Target, a GAD-related domain-containing protein from Gammaproteobacteria: MDEDFAFFLDNFGPAIERNLVPELSIARYKNKLPEQLLDYWSAYGWCGYAGGLLWTVNPHDYDHVLDQWLAATSIHKQDSYHVIARSAFGILYIWGENSGYCLTLNSYISR

Starting antibody Fv, numbered sequentially along each chain: VH: QVQLQESGPGLVKPSETLSLTCSISGVSINDQQWSWIRQSPGKGLEWIGYIFILGLTNYNPSLKSRLTISVDTSKNQFSLKITSVTAADTAVYYCASPDPLDLFGFAYWGQGTPVTVSS VL: EIVLTQSPATLSVSPGGRASLSCRASQSIGDMLSWYQQKPGQAPRLVIYGASNRATDISPRFSGSRSGTDFNLTISRMQSGDFAVYFCQQAGRGSRTFGQGTKLEIK

Structure prediction before any mutation:
Amino acid sequence: MDEDFAFFLDNFGPAIERNLVPELSIARYKNKLPEQLLDYWSAYGWCGYAGGLLWTVNPHDYDHVLDQWLAATSIHKQDSYHVIARSAFGILYIWGENSGYCLTLNSYISR
Amino acid sequence: QVQLQESGPGLVKPSETLSLTCSISGVSINDQQWSWIRQSPGKGLEWIGYIFILGLTNYNPSLKSRLTISVDTSKNQFSLKITSVTAADTAVYYCASPDPLDLFGFAYWGQGTPVTVSS
Amino acid sequence: EIVLTQSPATLSVSPGGRASLSCRASQSIGDMLSWYQQKPGQAPRLVIYGASNRATDISPRFSGSRSGTDFNLTISRMQSGDFAVYFCQQAGRGSRTFGQGTKLEIK
């Protein structure tokens, strides 16, 4: 087990409500998302952490929402972005393929 | 207001492990990306790596095999370990973070802590 | 690996004058470049992010621009607090790298 992820589980609790991630989905995001995240998908699926306060998600399910939110900004032209997690309160956590930078968006307010 | 403060030993012996902690106030550690950056006269500013949600890390490739960055949520702290240190690891070490809505720069910095690697 | 080349290494400007600092990226990084000011004994301070956006509490005398892979920081009406070392930093290619700095000193 990766030491960084073992430390994460000690702080955030075990995976809950696990959904199997198809190998095709892992292949789709290879070299686009962090290898660590894809390893979490393989080991635990798309699931909840911290008692359901933080969820890993299928990024494809959020592509159109992300595109709509970012359409009025210049940042969509600078990288390719993917939603990798959500909170129980509708916060979306976003990863850039090249920058690795993370945005947060409050999808609850503007849907 | 986000505030960051580095702590740890200022002197480390060669071949041992450098270990530093950054204490965070004003924001939850889960809400941002957290970086370590160092500065030395010979190499200037050098980004070491960051940690993000889910324990996701990204390390400077030149240091990757010796690095661990980790989070302690209960203390609202993140830490740096560099193993097998040499004189080349002598630097001022900073913790830093971007603003969550500002994509590209480090808006928040600690004061820096000098670390010397010496026998 | 992205190399950021800053020029000049040292720039002398009279108080009230105008400074123009250059940073060139070895590959395209879009607008993913930031500028920092650093005074002796202090941490770097973000002045420009996203190539051209001023950071919080930064005077409008500071402006940033990009043309392709060439980035400039311009400081007008130089004040005593502006004499410092300036670094550029990129975030566009996985890792982060810094330029080696330009020392802006009083003429």
């Amino acid at each position: 087990m990766d030491e960084d992820f073992a430390f994460f589980l000690d702080n955030f609790g075990p995976a809950i409500e696990r959904n199997l991630v198809p190998e095709l989905s892992i292949a789709r995001y290879k070299n686009k998302l962090p290898e660590q995240l894809l390893d979490y998908w393989s080991a635990y699926g798309w699931c909840g952490y911290a008692g359901g306060l933080l969820w890993t998600v299928n990024p494809h399910d959020y592509d159109h929402v992300l595109d709509q939110w970012l359409a009025a900004t210049s940042i969509h032209k600078q990288d390719s972005y993917h939603v990798i997690a959500r909170s129980a309160f509708g916060i979306l956590y976003i990863w850039g393929e090249n920058s690795g930078y993370c945005l947060t968006l409050n999808s609850y307010i503007s849907r | 207001q986000v505030q960051l403060q580095e702590s740890g030993p200022g002197l480390v012996k060669p071949s041992e492990t450098l270990s530093l902690t950054c204490s965070i106030s004003g924001v939850s550690i889960n809400d941002q990306q957290w970086s370590w950056i160092r500065q030395s006269p010979g190499k200037g500013l050098e980004w070491i790596g960051y940690i993000f949600i889910l324990g996701l890390t990204n390390y400077n490739p030149s240091l990757k095999s010796r690095l661990t960055i980790s989070v302690d949520t209960s203390k609202n702290q993140f830490s740096l370990k560099i193993t097998s240190v040499t004189a080349a690891d002598t630097a001022v070490y900073y913790c830093a973070s971007p603003d969550p809505l500002d994509l590209f720069g480090f808006a928040y910095w600690g004061q820096g802590t000098p670390v010397t690697v010496s026998s | 690996e992205i190399v950021l080349t800053q020029s000049p290494a040292t720039l002398s400007v009279s108080p009230g004058g105008r400074a123009s600092l250059s940073c060139r990226a070895s590959q395209s990084i879009g607008d993913m470049l930031s500028w920092y000011q650093q005074k002796p004994g202090q941490a770097p301070r973000l002045v420009i992010y996203g190539a051209s956006n001023r950071a919080t509490d930064i005077s409008p005398r500071f402006s940033g621009s990009r043309s392709g892979t060439d980035f400039n920081l311009t400081i007008s009406r130089m004040q005593s607090g502006d004499f410092a070392v300036y670094f550029c930093q990129q975030a566009g290619r996985g890792s982060r790298t810094f330029g080696q700095g330009t020392k802006l000193e009083i003429k």

All structures here were computed, and every gain, loss or preservation of binding is a prediction rather than a measurement.

## Variant 1: VH 30 and 54

Relative to the starting design, VH Asn30Ser with VH Leu54Ile weakened the predicted association. In CDR-H1, Asn30 had rested against target Phe12. In CDR-H2, Leu54 had packed among target Phe8, Tyr40, Tyr49, Leu54 and Thr56, its backbone hydrogen-bonding to Tyr40. The variant could not be placed reliably, and neither mutation could be blamed alone.

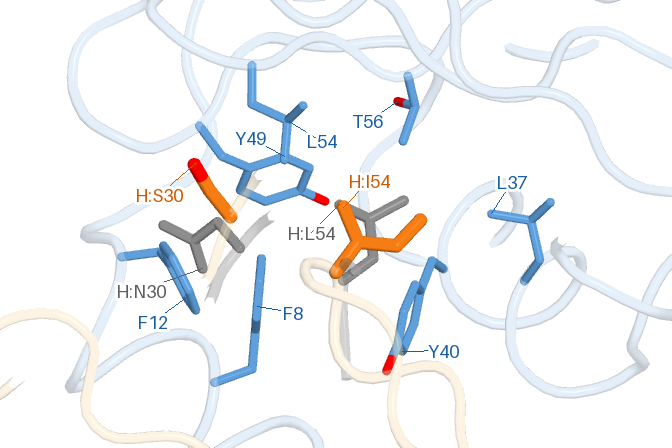
VH Asn30Ser and Leu54Ile, with old side chains gray, new ones orange and target residues, including Phe8, Phe12 and Tyr40, blue. Throughout, dashed lines are the polar contacts of just the one model drawn; the discussion ignores those that don't recur across predictions.

## Variant 2: VH 103

What VH Leu103Ile did, basically, was leave predicted binding as it was. This CDR-H3 residue kept target Tyr101 and Leu103 and traded Ile75 for Cys102, while VH Tyr50 lost target Trp95. The patch apparently accepted either hydrophobic isomer. The starting design remained the running best.

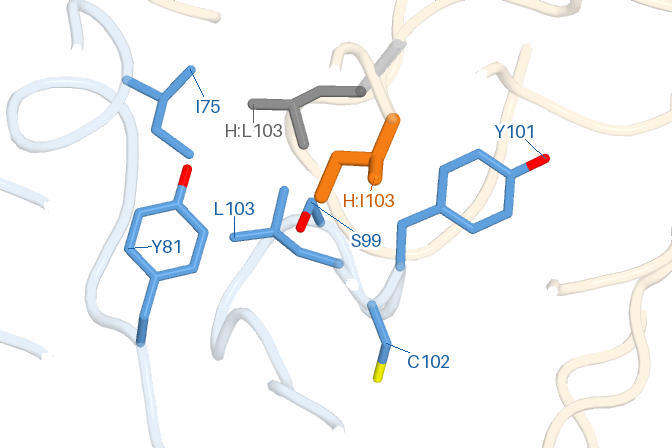
VH Leu103Ile with target Ile75, Tyr101, Cys102 and Leu103.

## Variant 3: VH 59

Bottom line on VH Tyr59Arg: predicted binding unaffected. The CDR-H2 tyrosine had hydrogen-bonded to target Asp4. Arginine found no stable partner despite its complementary charge, and VH Phe52 lost target Trp95. The hydrogen bond therefore seemed dispensable.

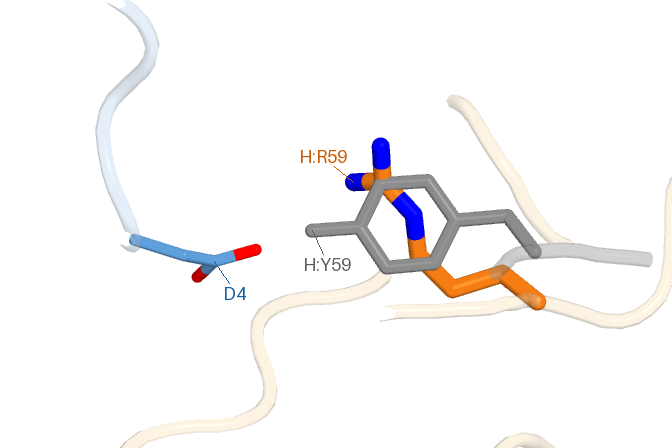
VH Tyr59Arg with target Asp4.

## Variant 4: VH 56

VH Leu56Ala likely made the antibody a much looser binder than the running best. The CDR-H2 leucine had covered target Pro34, Gln36, Leu37 and Tyr40. No dependable model of the complex emerged, but a methyl group was probably too small for this largely hydrophobic surface.

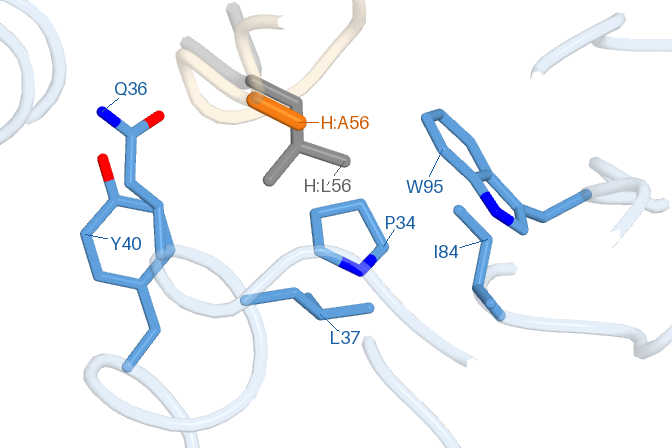
VH Leu56Ala with target Pro34, Gln36, Leu37 and Tyr40.

## Variant 5: VL 31

In the VL Asp31Ser variant, predicted recognition of the target was poorer. The CDR-L1 aspartate had packed against target Gln78, which serine only grazed. The shorter side chain plausibly lacked the reach, though losing the charge may also have mattered.

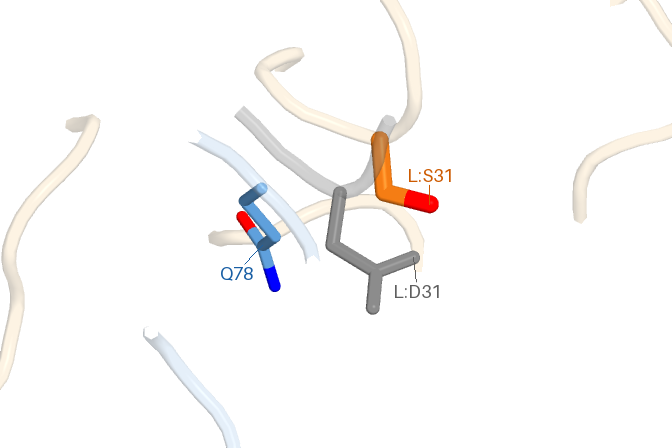
VL Asp31Ser with target Gln78.

## Variant 6: VH 56

With VH Leu56Ile, the antibody was expected to bind about as tightly as the running best. Isoleucine kept target Pro34 and exchanged leucine's other partners for Trp95, while VH Phe52 gained target Ile84. Set beside alanine, this suggested that hydrophobic bulk counted for more than exact shape.

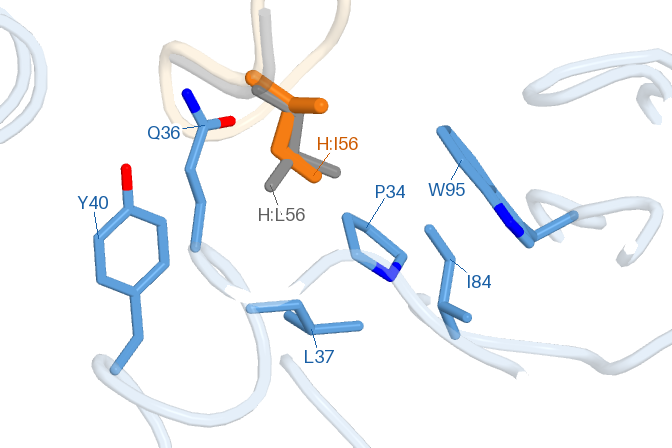
VH Leu56Ile with target Pro34, Leu37, Tyr40 and Trp95.

## Variant 7: VH 100

Relative to the running best, VH Pro100Asn did not appreciably alter the predicted association. The CDR-H3 proline's backbone had hydrogen-bonded to target Tyr101. Asparagine instead packed on target Thr104 and bonded to its backbone, while VH Tyr50 and Phe52 both lost target Trp95. Gains and losses may have cancelled.

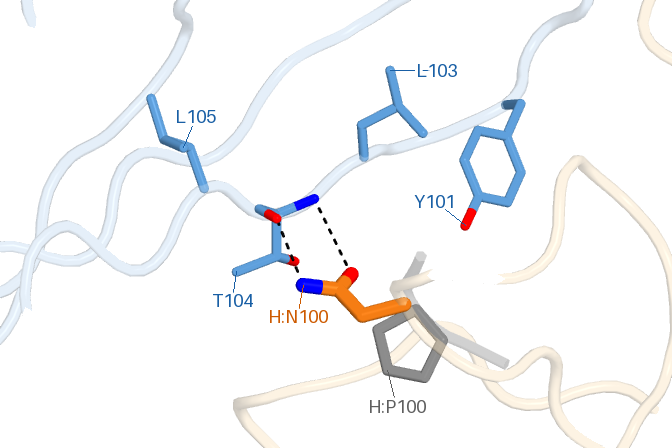
VH Pro100Asn with target Tyr101 and Thr104.

## Variant 8: VH 53

VH Ile53Ser sharply reduced predicted binding. The CDR-H2 isoleucine had lain against target Tyr93, and the variant had no trustworthy binding geometry. A small polar side chain presumably could not replace hydrophobic packing against that ring.

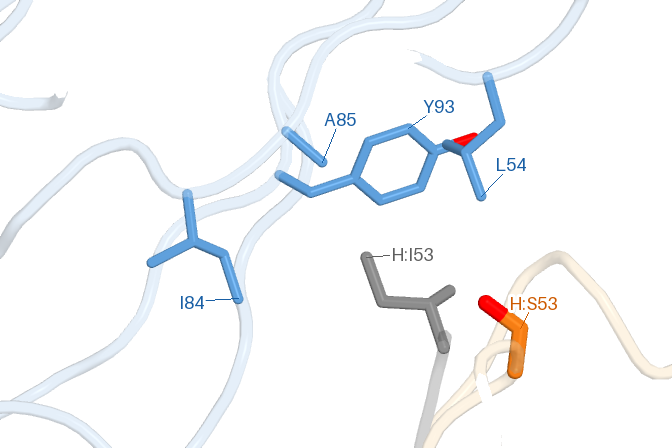
VH Ile53Ser, laid onto the earlier design's pose, with target Ile84 and Tyr93.

## Variant 9: VH 100

Bottom line on VH Pro100Leu: essentially no predicted change in binding. Leucine gave up the backbone bond to target Tyr101 and only brushed Thr104. Elsewhere, VH Leu54, Thr57 and Phe104 gained contacts with target Phe5, Asp4 and Tyr101, respectively. With proline, asparagine and leucine performing alike, the position appeared permissive.

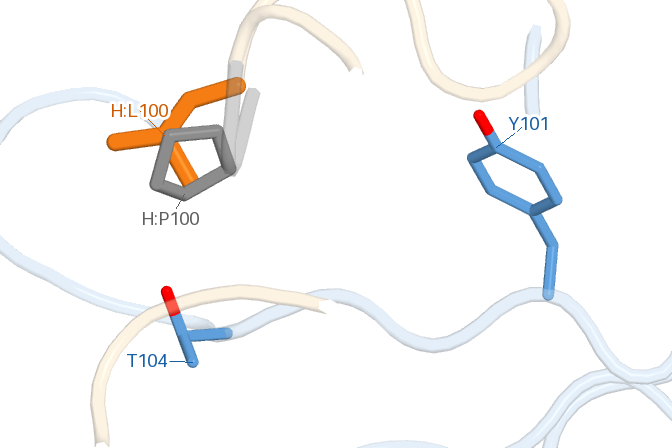
VH Pro100Leu with target Tyr101 and Thr104.

## Variant 10: VH 55

VH Gly55Leu likely made the antibody neither tighter nor looser. This CDR-H2 position kept its backbone hydrogen bond to target Gln36, and the new side chain met target Phe7 and Phe8. The contacts did not explain why that extra packing brought no benefit.

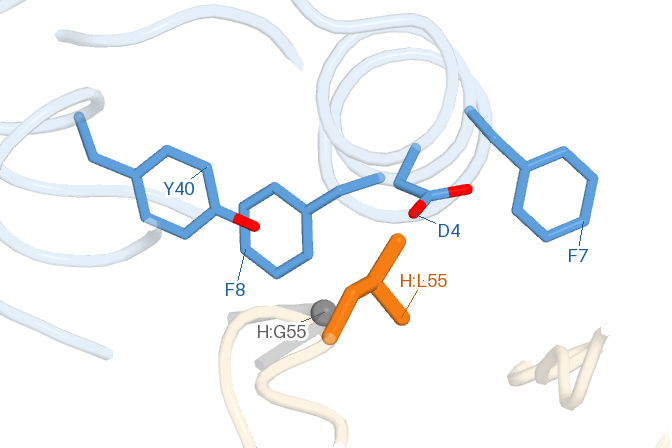
VH Gly55Leu with target Phe7 and Phe8.

## Variant 11: VH 54

In the VH Leu54Tyr variant, predicted recognition was far poorer, and its placement on the target was uncertain. Leucine had nestled among target Phe8, Tyr40, Tyr49, Leu54 and Thr56. That pocket probably could not accommodate a larger, rigid ring with a hydroxyl. The earlier loss involving isoleucine was compatible with a demanding fit, though it included a second mutation.

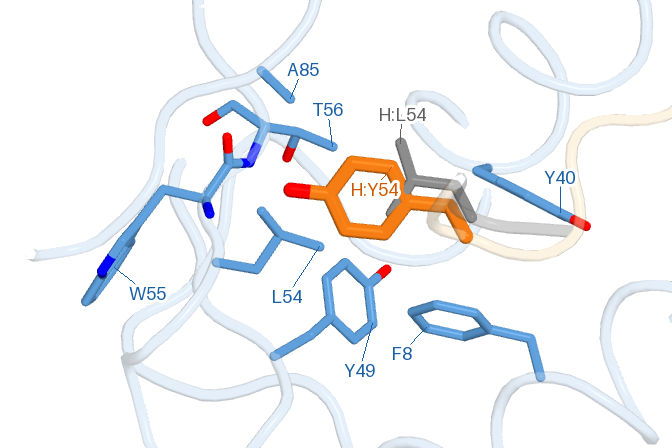
VH Leu54Tyr with target Phe8, Tyr40, Tyr49, Leu54 and Thr56.

## Variant 12: VH 30

With VH Asn30Met, the antibody was expected to bind more tightly. Methionine preserved the contact with target Phe12 and also reached target Leu54. A longer, flexible, nonpolar side chain probably suited these hydrophobic neighbors better than an amide did. This variant became the running best.

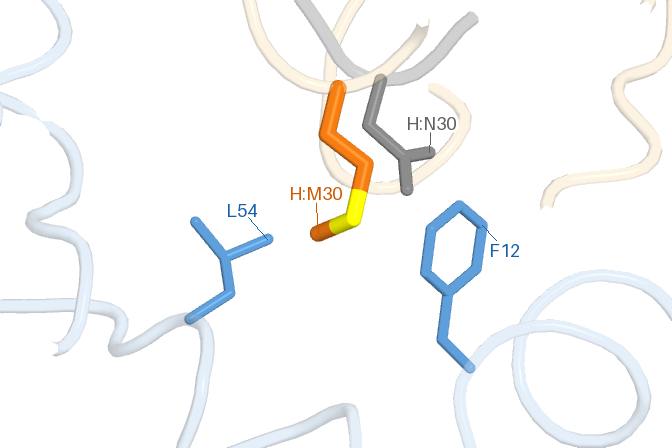
VH Asn30Met with target Phe12 and Leu54.

## Variant 13: VH 56

Relative to the new running best, VH Leu56Arg greatly weakened the predicted association. Leucine had packed on target Pro34, Gln36 and Leu37, whereas the arginine variant yielded no reliable complex. Given the alanine and isoleucine results, the site seemed to need a medium-sized hydrophobe and to resist a long, charged side chain.

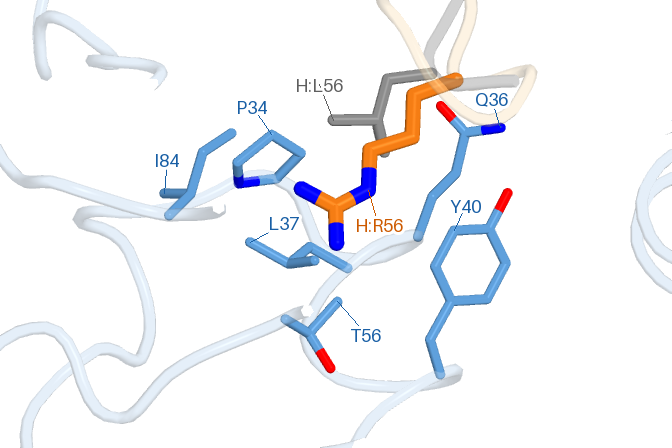
VH Leu56Arg, laid onto the earlier design's pose, with target Pro34, Gln36 and Leu37.

## Variant 14: VH 103

VH Leu103Pro left predicted binding much as it was. Proline lost target Ile75 and Tyr81 but held Tyr101 and Leu103. All three side chains tried here touched that latter pair, which may have been sufficient.

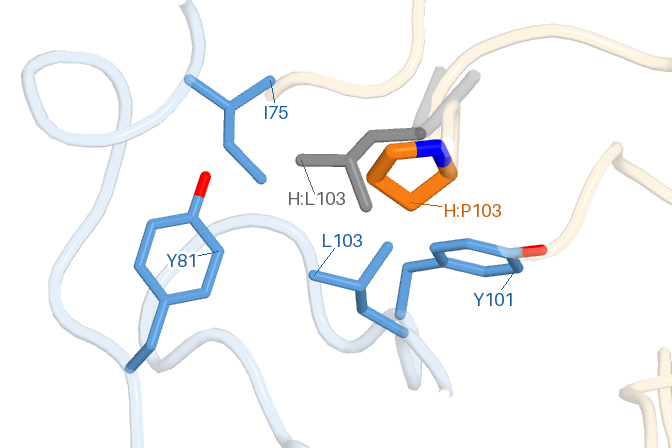
VH Leu103Pro with target Ile75, Tyr81, Tyr101 and Leu103.

## Variant 15: VL 91

Bottom line on VL Ala91Thr: binding predicted to stay about the same. Both residues at this CDR-L3 position made only glancing contact with target Asn98 and Ser99, so the added hydroxyl and methyl presumably had little to engage.

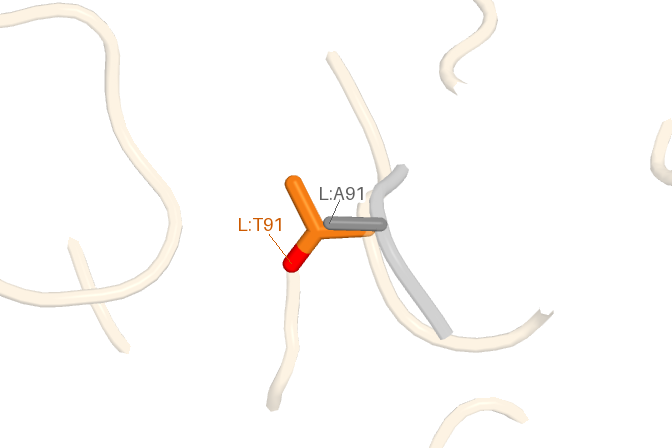
VL Ala91Thr, with no target residue close enough to be drawn.

## Variant 16: VL 30

VL Gly30Lys likely made the antibody a tighter binder. The CDR-L1 glycine had made no lasting contact, whereas lysine packed on target Gln78 and hydrogen-bonded to the backbone of target Lys77. Its length plausibly brought the amine within reach of that carbonyl. VH Gln33 and Phe104 also gained target Cys102 and Tyr101, respectively, while VH Leu103 lost target Leu103. The mutation joined VH Asn30Met in the running best.

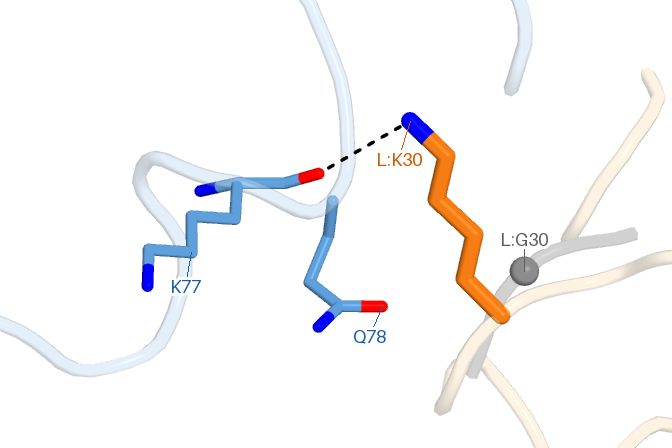
VL Gly30Lys with target Lys77 and Gln78.

## Variant 17: VH 50 and VL 94

In the variant combining VH Tyr50Phe and VL Gly94Arg, predicted recognition was better. In CDR-H2, Tyr50 had hydrogen-bonded to the backbone of target Gly100; phenylalanine, lacking the hydroxyl, packed on target Trp95 instead. In CDR-L3, Gly94 had made backbone-to-backbone bonds with target Asn98 and Ser99. Arginine kept the first, bonded to the backbone of target Glu97 and also lay against Trp95.

Elsewhere, VH Leu56 regained target Tyr40, VH Ile53 lost target Leu54, and VL Met32 lost target Asp79 and Ser99. Covering the tryptophan from both chains may have helped, but neither mutation was tested alone. Both were carried forward.

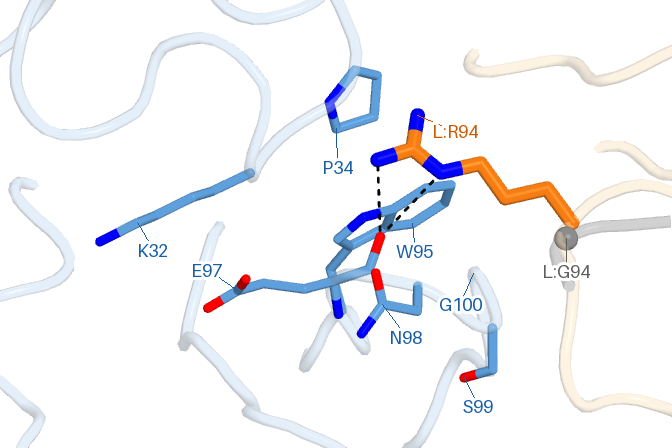
VL Gly94Arg with target Trp95, Glu97, Asn98 and Ser99.

## What the predictions favored

The overall best design carried VH Asn30Met and Tyr50Phe with VL Gly30Lys and Gly94Arg. Its interface was modelled confidently, and it was predicted to bind far better than the starting design.

Final sequence: VH: QVQLQESGPGLVKPSETLSLTCSISGVSIMDQQWSWIRQSPGKGLEWIGFIFILGLTNYNPSLKSRLTISVDTSKNQFSLKITSVTAADTAVYYCASPDPLDLFGFAYWGQGTPVTVSS VL: EIVLTQSPATLSVSPGGRASLSCRASQSIKDMLSWYQQKPGQAPRLVIYGASNRATDISPRFSGSRSGTDFNLTISRMQSGDFAVYFCQQAGRRSRTFGQGTKLEIK

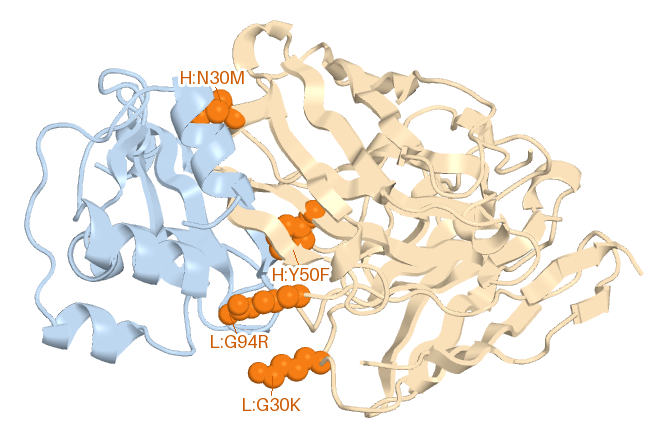
The final complex, with the target pale blue, the binder pale orange and the side chains that differ from the start as orange spheres.

The predictions favored a hydrophobic CDR-H2 at the heart of the interface: isoleucine at VH 53 against target Tyr93, leucine at VH 54 in the pocket by target Phe8 and Tyr49, and leucine or isoleucine at VH 56 beside target Pro34.

Around this core, they favored methionine at VH 30 against target Phe12, and lysine at VL 30 and aspartate at VL 31 beside target Gln78. Phenylalanine at VH 50 and arginine at VL 94 were favored as a pair around target Trp95. VH 55, 59, 100 and 103 and VL 91 tolerated the substitutions tried, without gain.

The changes to avoid, by these predictions, were a small polar residue at VH 53, a bulky aromatic at VH 54, a tiny or long charged side chain at VH 56, and shortening VL 31 to serine.